# Side-chain replacements in a minibinder for a Fulvivirga response regulator

Target sequence: MLVDDNEIDIFINQKILEFNRFAKKLLTFNSGRTALDYLGSSALEDLPEVIFLDLNMPVIDGFRFLYEFSKFPEKIKKKSSIVILTSSDNLRDKEKVKVNVDVIQFLSKPLNDQKVDKIRMMLQKV

Starting binder sequence: SKRETWQDIREFKMQAQKFRNQFMRIARDPADFREYRRLVREFEALVNKLERMLRNNEGTEKDIIDTMMAIIQVLRNIWELVKRIKKALQ

The target is a two-component response regulator from Fulvivirga, possibly a single domain of it, and the binder has 90 residues. At the site, the target's helices present hydrophobic Ile8, Phe11, Ile12, Ile16 and Phe19 alongside polar Asp9, Lys15, Asn20 and Asp113. Its loops add Asn6, Ser87, Lys109, Pro110 and Asn112.

All structures and binding changes here come from computation on predicted interfaces, and none is measured. Each mutant is made from the best design so far and compared with it. At first that is the starting design, which the calculation cannot place reliably on the target.

## 1. E11Y+M69E

What happens when binder Glu11 becomes tyrosine and Met69 becomes glutamate?

The mutant ranks lower and is dropped. Helix 1 loses a charge, while helix 3 gains one in place of a hydrophobic side chain. Neither design has a dependable pose, so contacts cannot explain the result.

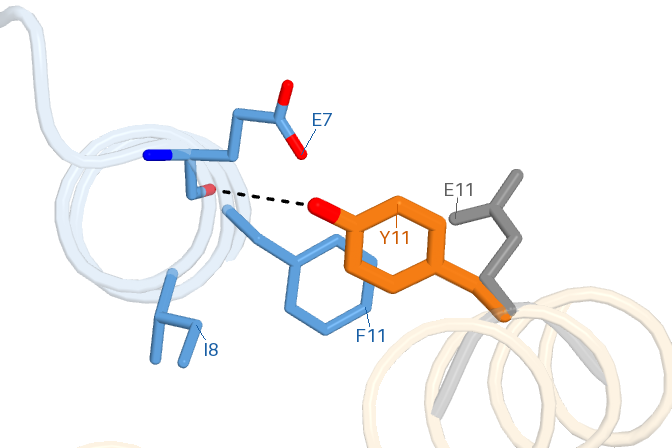
E11Y near target Glu7, Ile8 and Phe11, with the old binder laid onto the new pose, the old side chain gray, the new one orange and target residues blue. Only one of the repeated predictions is pictured each time, with dashes for its possible hydrogen bonds; a bond that most other predictions lack is treated as absent in the text.

## 2. W79T

How does threonine compare with tryptophan at binder position 79?

It is predicted to impair binding, so Trp79 stays. A small, β-branched residue offers less packing surface and suits a helix less well. Either could matter, but with both poses uncertain this is only an inference.

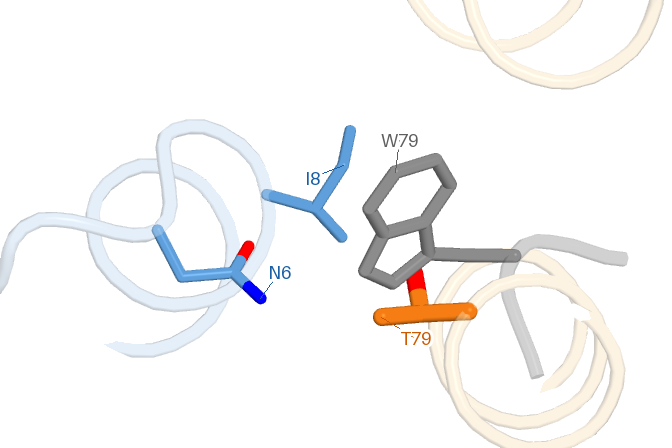
W79T beside target Asn6 and Ile8.

## 3. E11D+L75K

What follows from shortening binder Glu11 to aspartate and turning Leu75 into lysine?

The calculation disfavors the pair, and the starting design stands. A charge in place of leucine might disturb hydrophobic packing, but there are no trustworthy contacts to check, and the two effects cannot be separated.

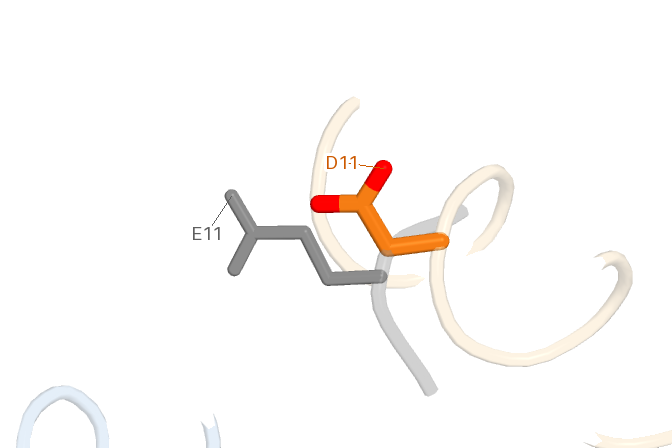
E11D with the old binder laid onto the new pose and no target residue near enough to draw.

## 4. I72W+K83H

How does binder helix 3 respond to tryptophan at 72 and histidine at 83?

This mutant ranks below the start and is set aside. One replacement adds considerable bulk and the other largely removes a positive charge. The binder's placement remains unsettled, leaving the cause unknown.

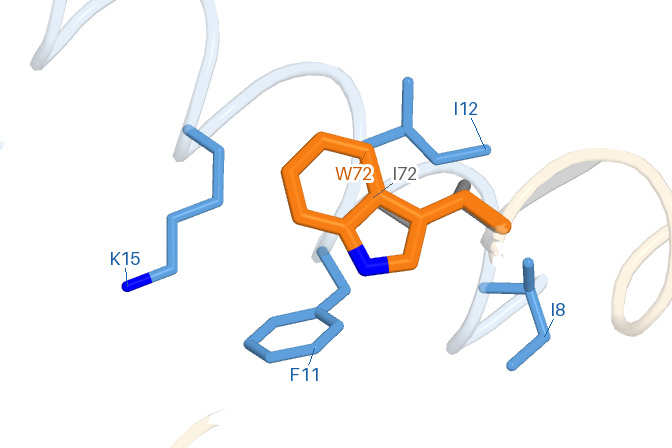
I72W among target Ile8, Phe11, Ile12 and Lys15, with the old binder superposed on the new pose.

## 5. M68Y

What does tyrosine do in place of binder Met68?

Predicted binding is impaired, and methionine is retained. A rigid ring with a hydroxyl may be harder to accommodate here on helix 3 than a flexible chain, though no reliable pose backs that reading.

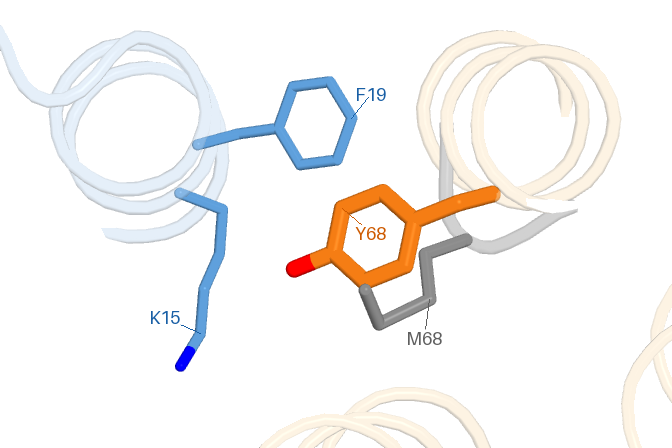
M68Y next to target Lys15 and Phe19.

## 6. W79F

What if binder Trp79 becomes phenylalanine?

The ranking is essentially unchanged, and the start remains the best design so far. Since phenylalanine is tolerated where threonine is not, hydrophobic bulk may matter more in this background than tryptophan's ring NH. The contacts are still uncertain.

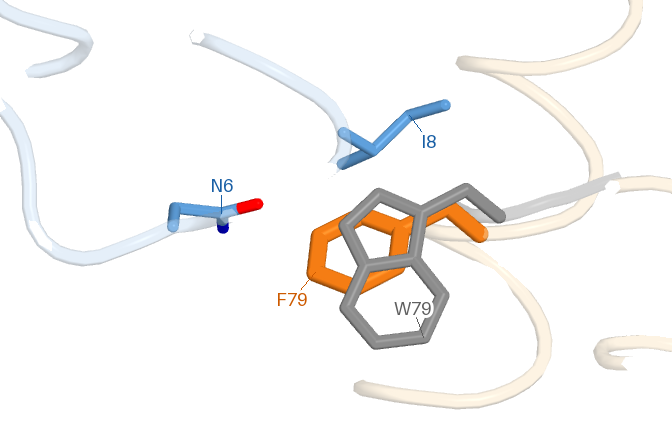
W79F with target Asn6 and Ile8.

## 7. D8E+F12H

On binder helix 1, what comes of lengthening Asp8 to glutamate and exchanging Phe12 for histidine?

The pair is disfavored by the calculation and is not kept. Histidine is more polar than phenylalanine and might pack less well, but neither replacement is isolated and neither design docks convincingly.

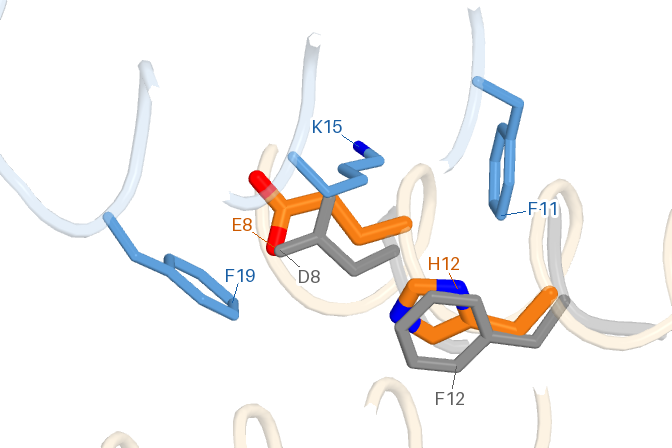
D8E+F12H near target Phe11, Lys15 and Phe19.

## 8. Q22S+R76H

How does the binder fare with serine for Gln22 and histidine for Arg76?

It ranks higher and becomes the best design so far, now with a pose reliable enough to read. His76, on helix 3, rests against target Pro110, while Ser22, on helix 1, makes no consistent contact with the target.

A compact ring may suit the proline better than a long, positive arginine does, especially with target Lys109 next door. The replacements arrive together, however, so an indirect contribution from Ser22 remains possible.

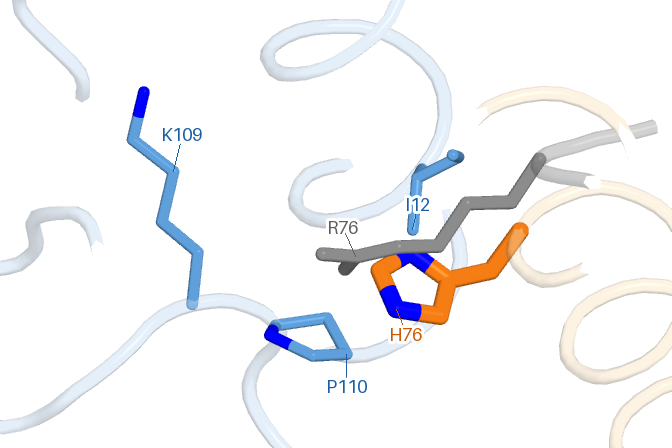
R76H beside target Ile12, Lys109 and Pro110.

## 9. W79L

With Ser22 and His76 in place, what is the effect of leucine at binder position 79?

The calculation disfavors it, so tryptophan stays. Trp79 lies against target Ile8, whereas the leucine mutant cannot be placed with confidence. In this background, the pose may depend on the larger side chain's reach.

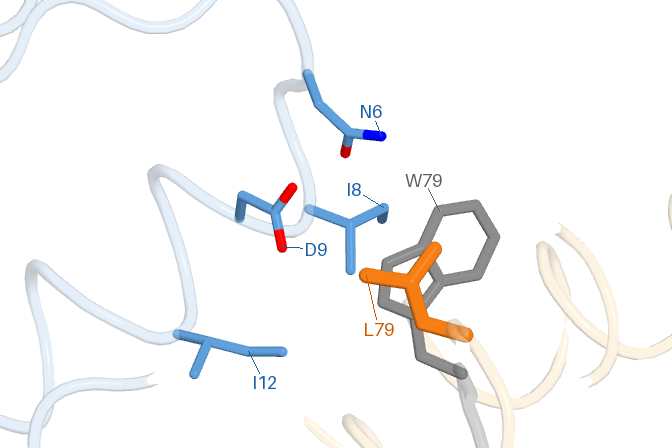
W79L near target Asn6, Ile8, Asp9 and Ile12.

## 10. E11W+M68I

What results when binder Glu11 becomes tryptophan and Met68 becomes isoleucine?

The mutant ranks far lower and is discarded. Beforehand, Glu11 touches target Phe11 and forms a salt bridge with target Lys15, and Met68 meets target Phe19. Afterward, no dependable pose remains. Tryptophan cannot supply the charge pairing, and isoleucine is shorter and more branched than methionine, so both may contribute.

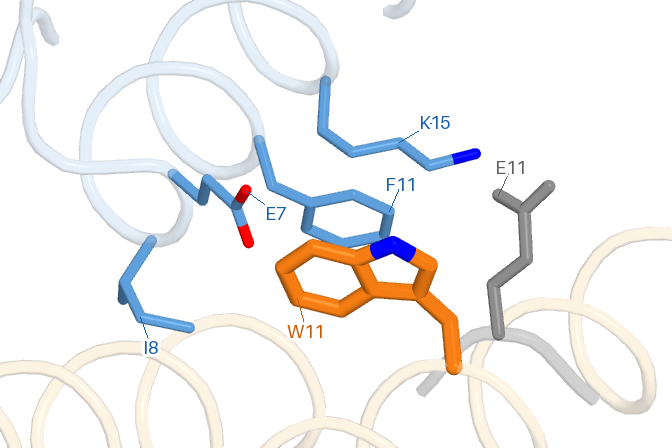
E11W among target Glu7, Ile8, Phe11 and Lys15.

## 11. I72L

Does it matter whether binder position 72 holds isoleucine or its isomer leucine?

Leucine is predicted to improve binding and is carried forward. Ile72 contacts target Lys15 and Ile16, whereas Leu72 contacts Lys15 and Phe19. Moving the branch farther from the backbone may fit this surface better, and it generally suits a helix.

Elsewhere, binder His76 gains contact with target Lys109. Binder Asp66 also comes close to target Asp113, a possible repulsion that does not cancel the gain.

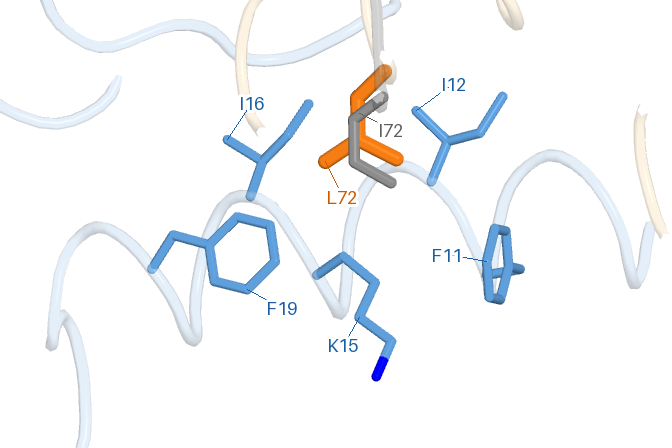
I72L facing target Phe11, Ile12, Lys15, Ile16 and Phe19.

## 12. D8E+E11Q

What changes with glutamate at binder position 8 and glutamine at 11?

The mutant ranks about level with the best design so far and is not adopted. Like Asp8, Glu8 forms a salt bridge with target Lys15 and touches target Phe19. It also packs along that lysine, but approaches the negative target Glu18. Gln11 still meets target Phe11 and trades the salt bridge to Lys15 for a hydrogen bond. The main partners are preserved, which probably explains the tie.

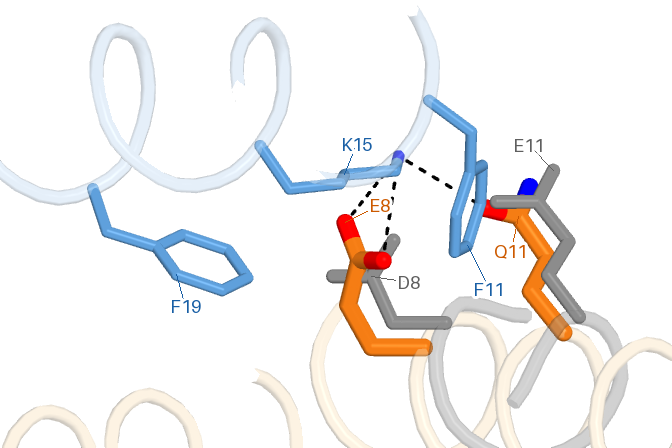
D8E+E11Q with target Phe11, Lys15 and Phe19.

## 13. M68T+W79H

How do threonine at 68 and histidine at 79 serve binder helix 3?

They are strongly disfavored by the calculation, and neither is kept. Met68 normally covers target Phe19, while Trp79 by now lies against target Asn6 and Ile8 and hydrogen-bonds to Asp9. The mutant has no well-defined placement. Smaller, more polar side chains at two separated points may remove too much packing.

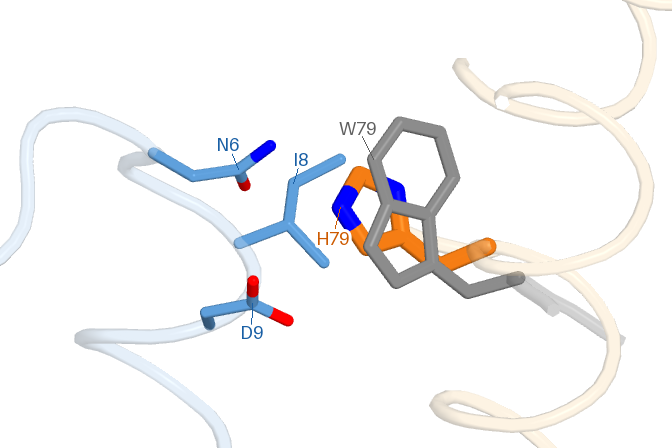
W79H beside target Asn6, Ile8 and Asp9.

## 14. I65H

What happens when histidine replaces binder Ile65, early in helix 3?

The mutant ranks far higher and takes over as the best design so far. Ile65 only grazes target Phe19. His65 packs against target Phe19 and Asp113, and hydrogen-bonds to Asp113 and to the backbone of Phe19. A ring with polar nitrogens seems well matched to a spot where hydrophobic surface meets hydrogen-bond acceptors.

Binder Met69 also gains contact with target Asn112, as does binder Leu72 with target Ile16. The predicted improvement comes despite a lost salt bridge between binder Glu61 and target Arg21.

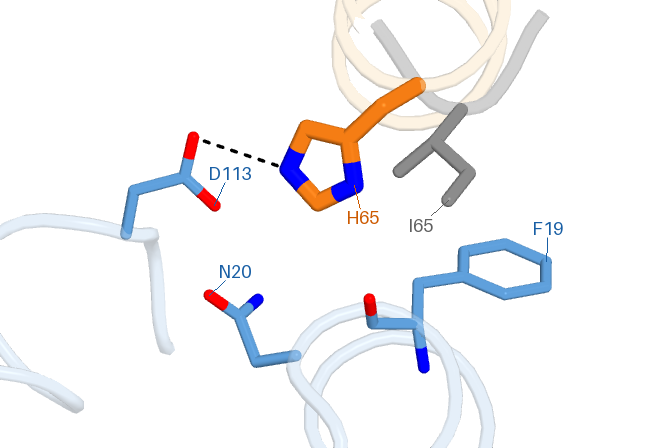
I65H next to target Phe19, Asn20 and Asp113.

## 15. M68L+H76Y

Where does a binder with leucine at 68 and tyrosine at 76 stand?

Predicted binding is about the same, so Met68 and His76 remain. Leu68 preserves the contact with target Phe19. Tyr76 keeps target Lys109 and Pro110 and extends to Ile12, and binder His65 picks up target Asn20. Both replacements appear to do the existing jobs, and the added contacts bring no clear benefit.

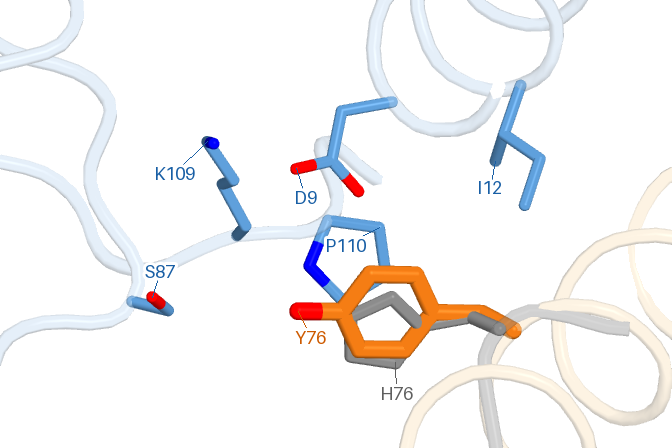
H76Y among target Asp9, Ile12, Ser87, Lys109 and Pro110.

## 16. M69H

What does histidine do at binder position 69?

It is predicted to impair binding severely, and Met69 stays. Methionine nestles among target Ile16, Phe19, Asn112 and Asp113, but with histidine the pose becomes unreliable. This partly hydrophobic niche probably needs a flexible, nonpolar chain, even though histidine is favored just one helical turn away.

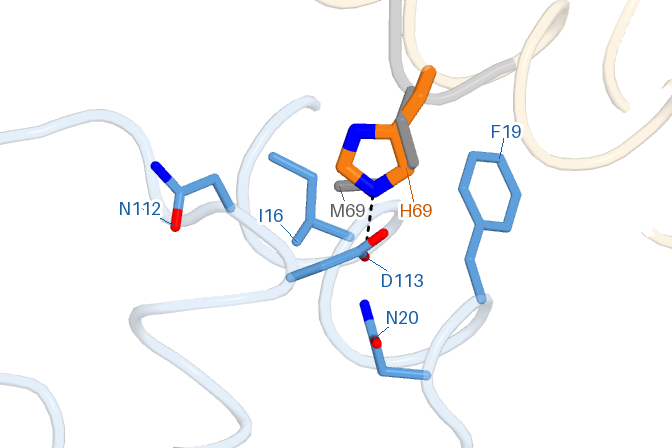
M69H near target Ile16, Phe19, Asn20, Asn112 and Asp113.

## 17. M68I+W79S

What comes of pairing isoleucine at binder position 68 with serine at 79?

This mutant ranks far lower and is dropped. Ile68 still touches target Phe19. Ser79 keeps target Ile8 but lacks tryptophan's contact with Asn6 and its hydrogen bond to Asp9.

Binder Phe12 and Gln15 also lose touch with target Phe19 and Phe11, respectively, and His65 loses its backbone hydrogen bond. Binder Leu75 gains target Ile8, Phe11 and Ile12. The pattern suggests a shifted, poorer fit that cannot be assigned to either replacement alone.

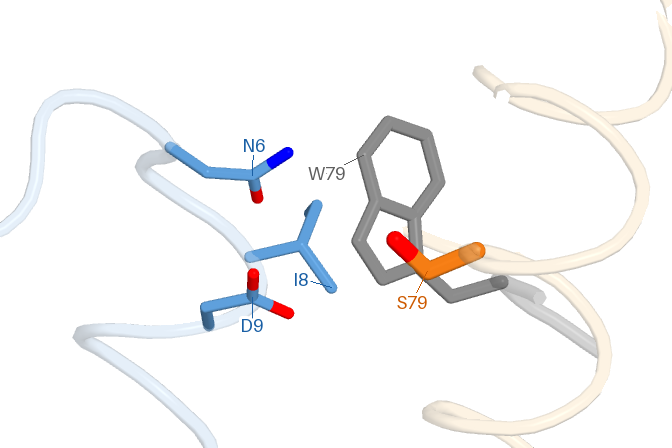
W79S with target Asn6, Ile8 and Asp9.

## 18. F19L+W79L

What if the binder's Phe19 and Trp79 both become leucine?

The calculation favors the pair, and both are kept. On helix 1, Leu19 touches target Ile8, as the phenylalanine does. Leu79 retains target Asn6 and Ile8 and packs against Asp9 without the former hydrogen bond. Binder Leu75 gains target Ile12, and binder Glu80 hydrogen-bonds to target Ser87. Against that, His65 loses its backbone hydrogen bond and binder Lys83 nears the positive target Lys109.

W79L alone ranks lower in mutant 9, so context matters. Two smaller side chains may settle together around target Ile8, or Leu72 and His65 may now steady the pose enough to make tryptophan dispensable. These mutants do not distinguish the explanations.

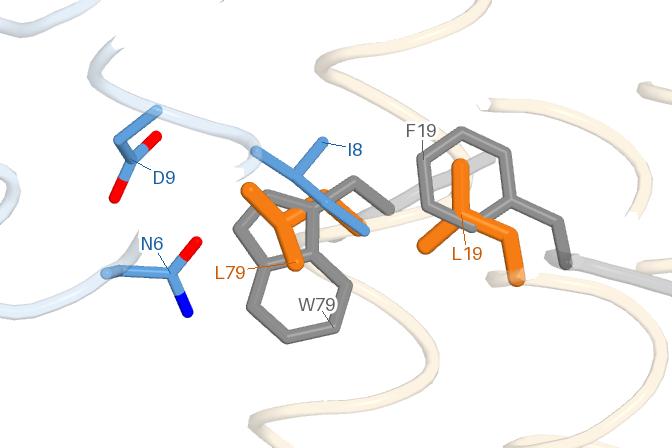
F19L+W79L around target Asn6, Ile8 and Asp9.

## The best design and what the target wants

Mutant 18 is the best overall. It carries F19L+Q22S+I65H+I72L+R76H+W79L, ranks far above the start and has a confidently predicted interface.

Its sequence: SKRETWQDIREFKMQAQKLRNSFMRIARDPADFREYRRLVREFEALVNKLERMLRNNEGTEKDIHDTMMAILQVLHNILELVKRIKKALQ

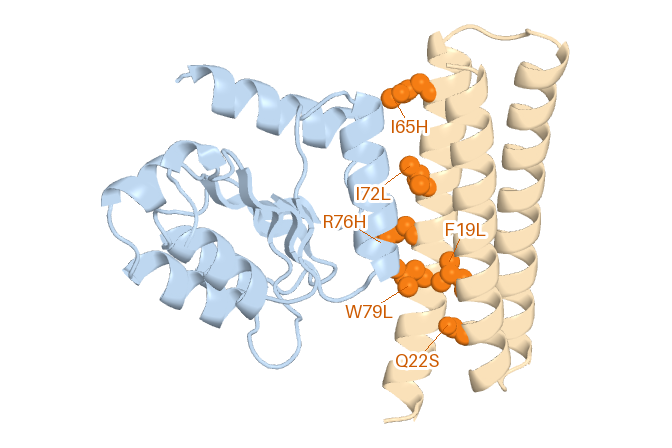
The whole final complex, with the target pale blue, the binder pale orange and side chains that differ from the start as orange spheres.

The predictions favor a hydrophobic stripe along binder helix 3: methionine at 68, or probably leucine, against target Phe19, methionine at 69 against Ile16 and Phe19, and leucine at 72 spanning Ile12, Lys15, Ile16 and Phe19. Binder Leu75 continues the stripe over target Ile12. Position 79 calls for a sizeable hydrophobic residue by target Ile8, with leucine favored only in the design that also has Leu19, His65 and Leu72.

Rings are favored at the borders. Histidine at binder position 65, hydrogen-bonded to target Asp113, gives the largest predicted gain from a lone replacement, and histidine or tyrosine at 76 fits target Lys109 and Pro110. On helix 1, acidic or hydrogen-bonding residues at 8 and 11 engage target Lys15, while binder Phe12 covers target Phe11 and Phe19.

The predictions disfavor histidine at binder position 69, tyrosine at 68 and threonine at 79. Mutants with β-branched residues at 68, or with serine or histidine at 79, also rank far lower, although that evidence comes only from paired replacements.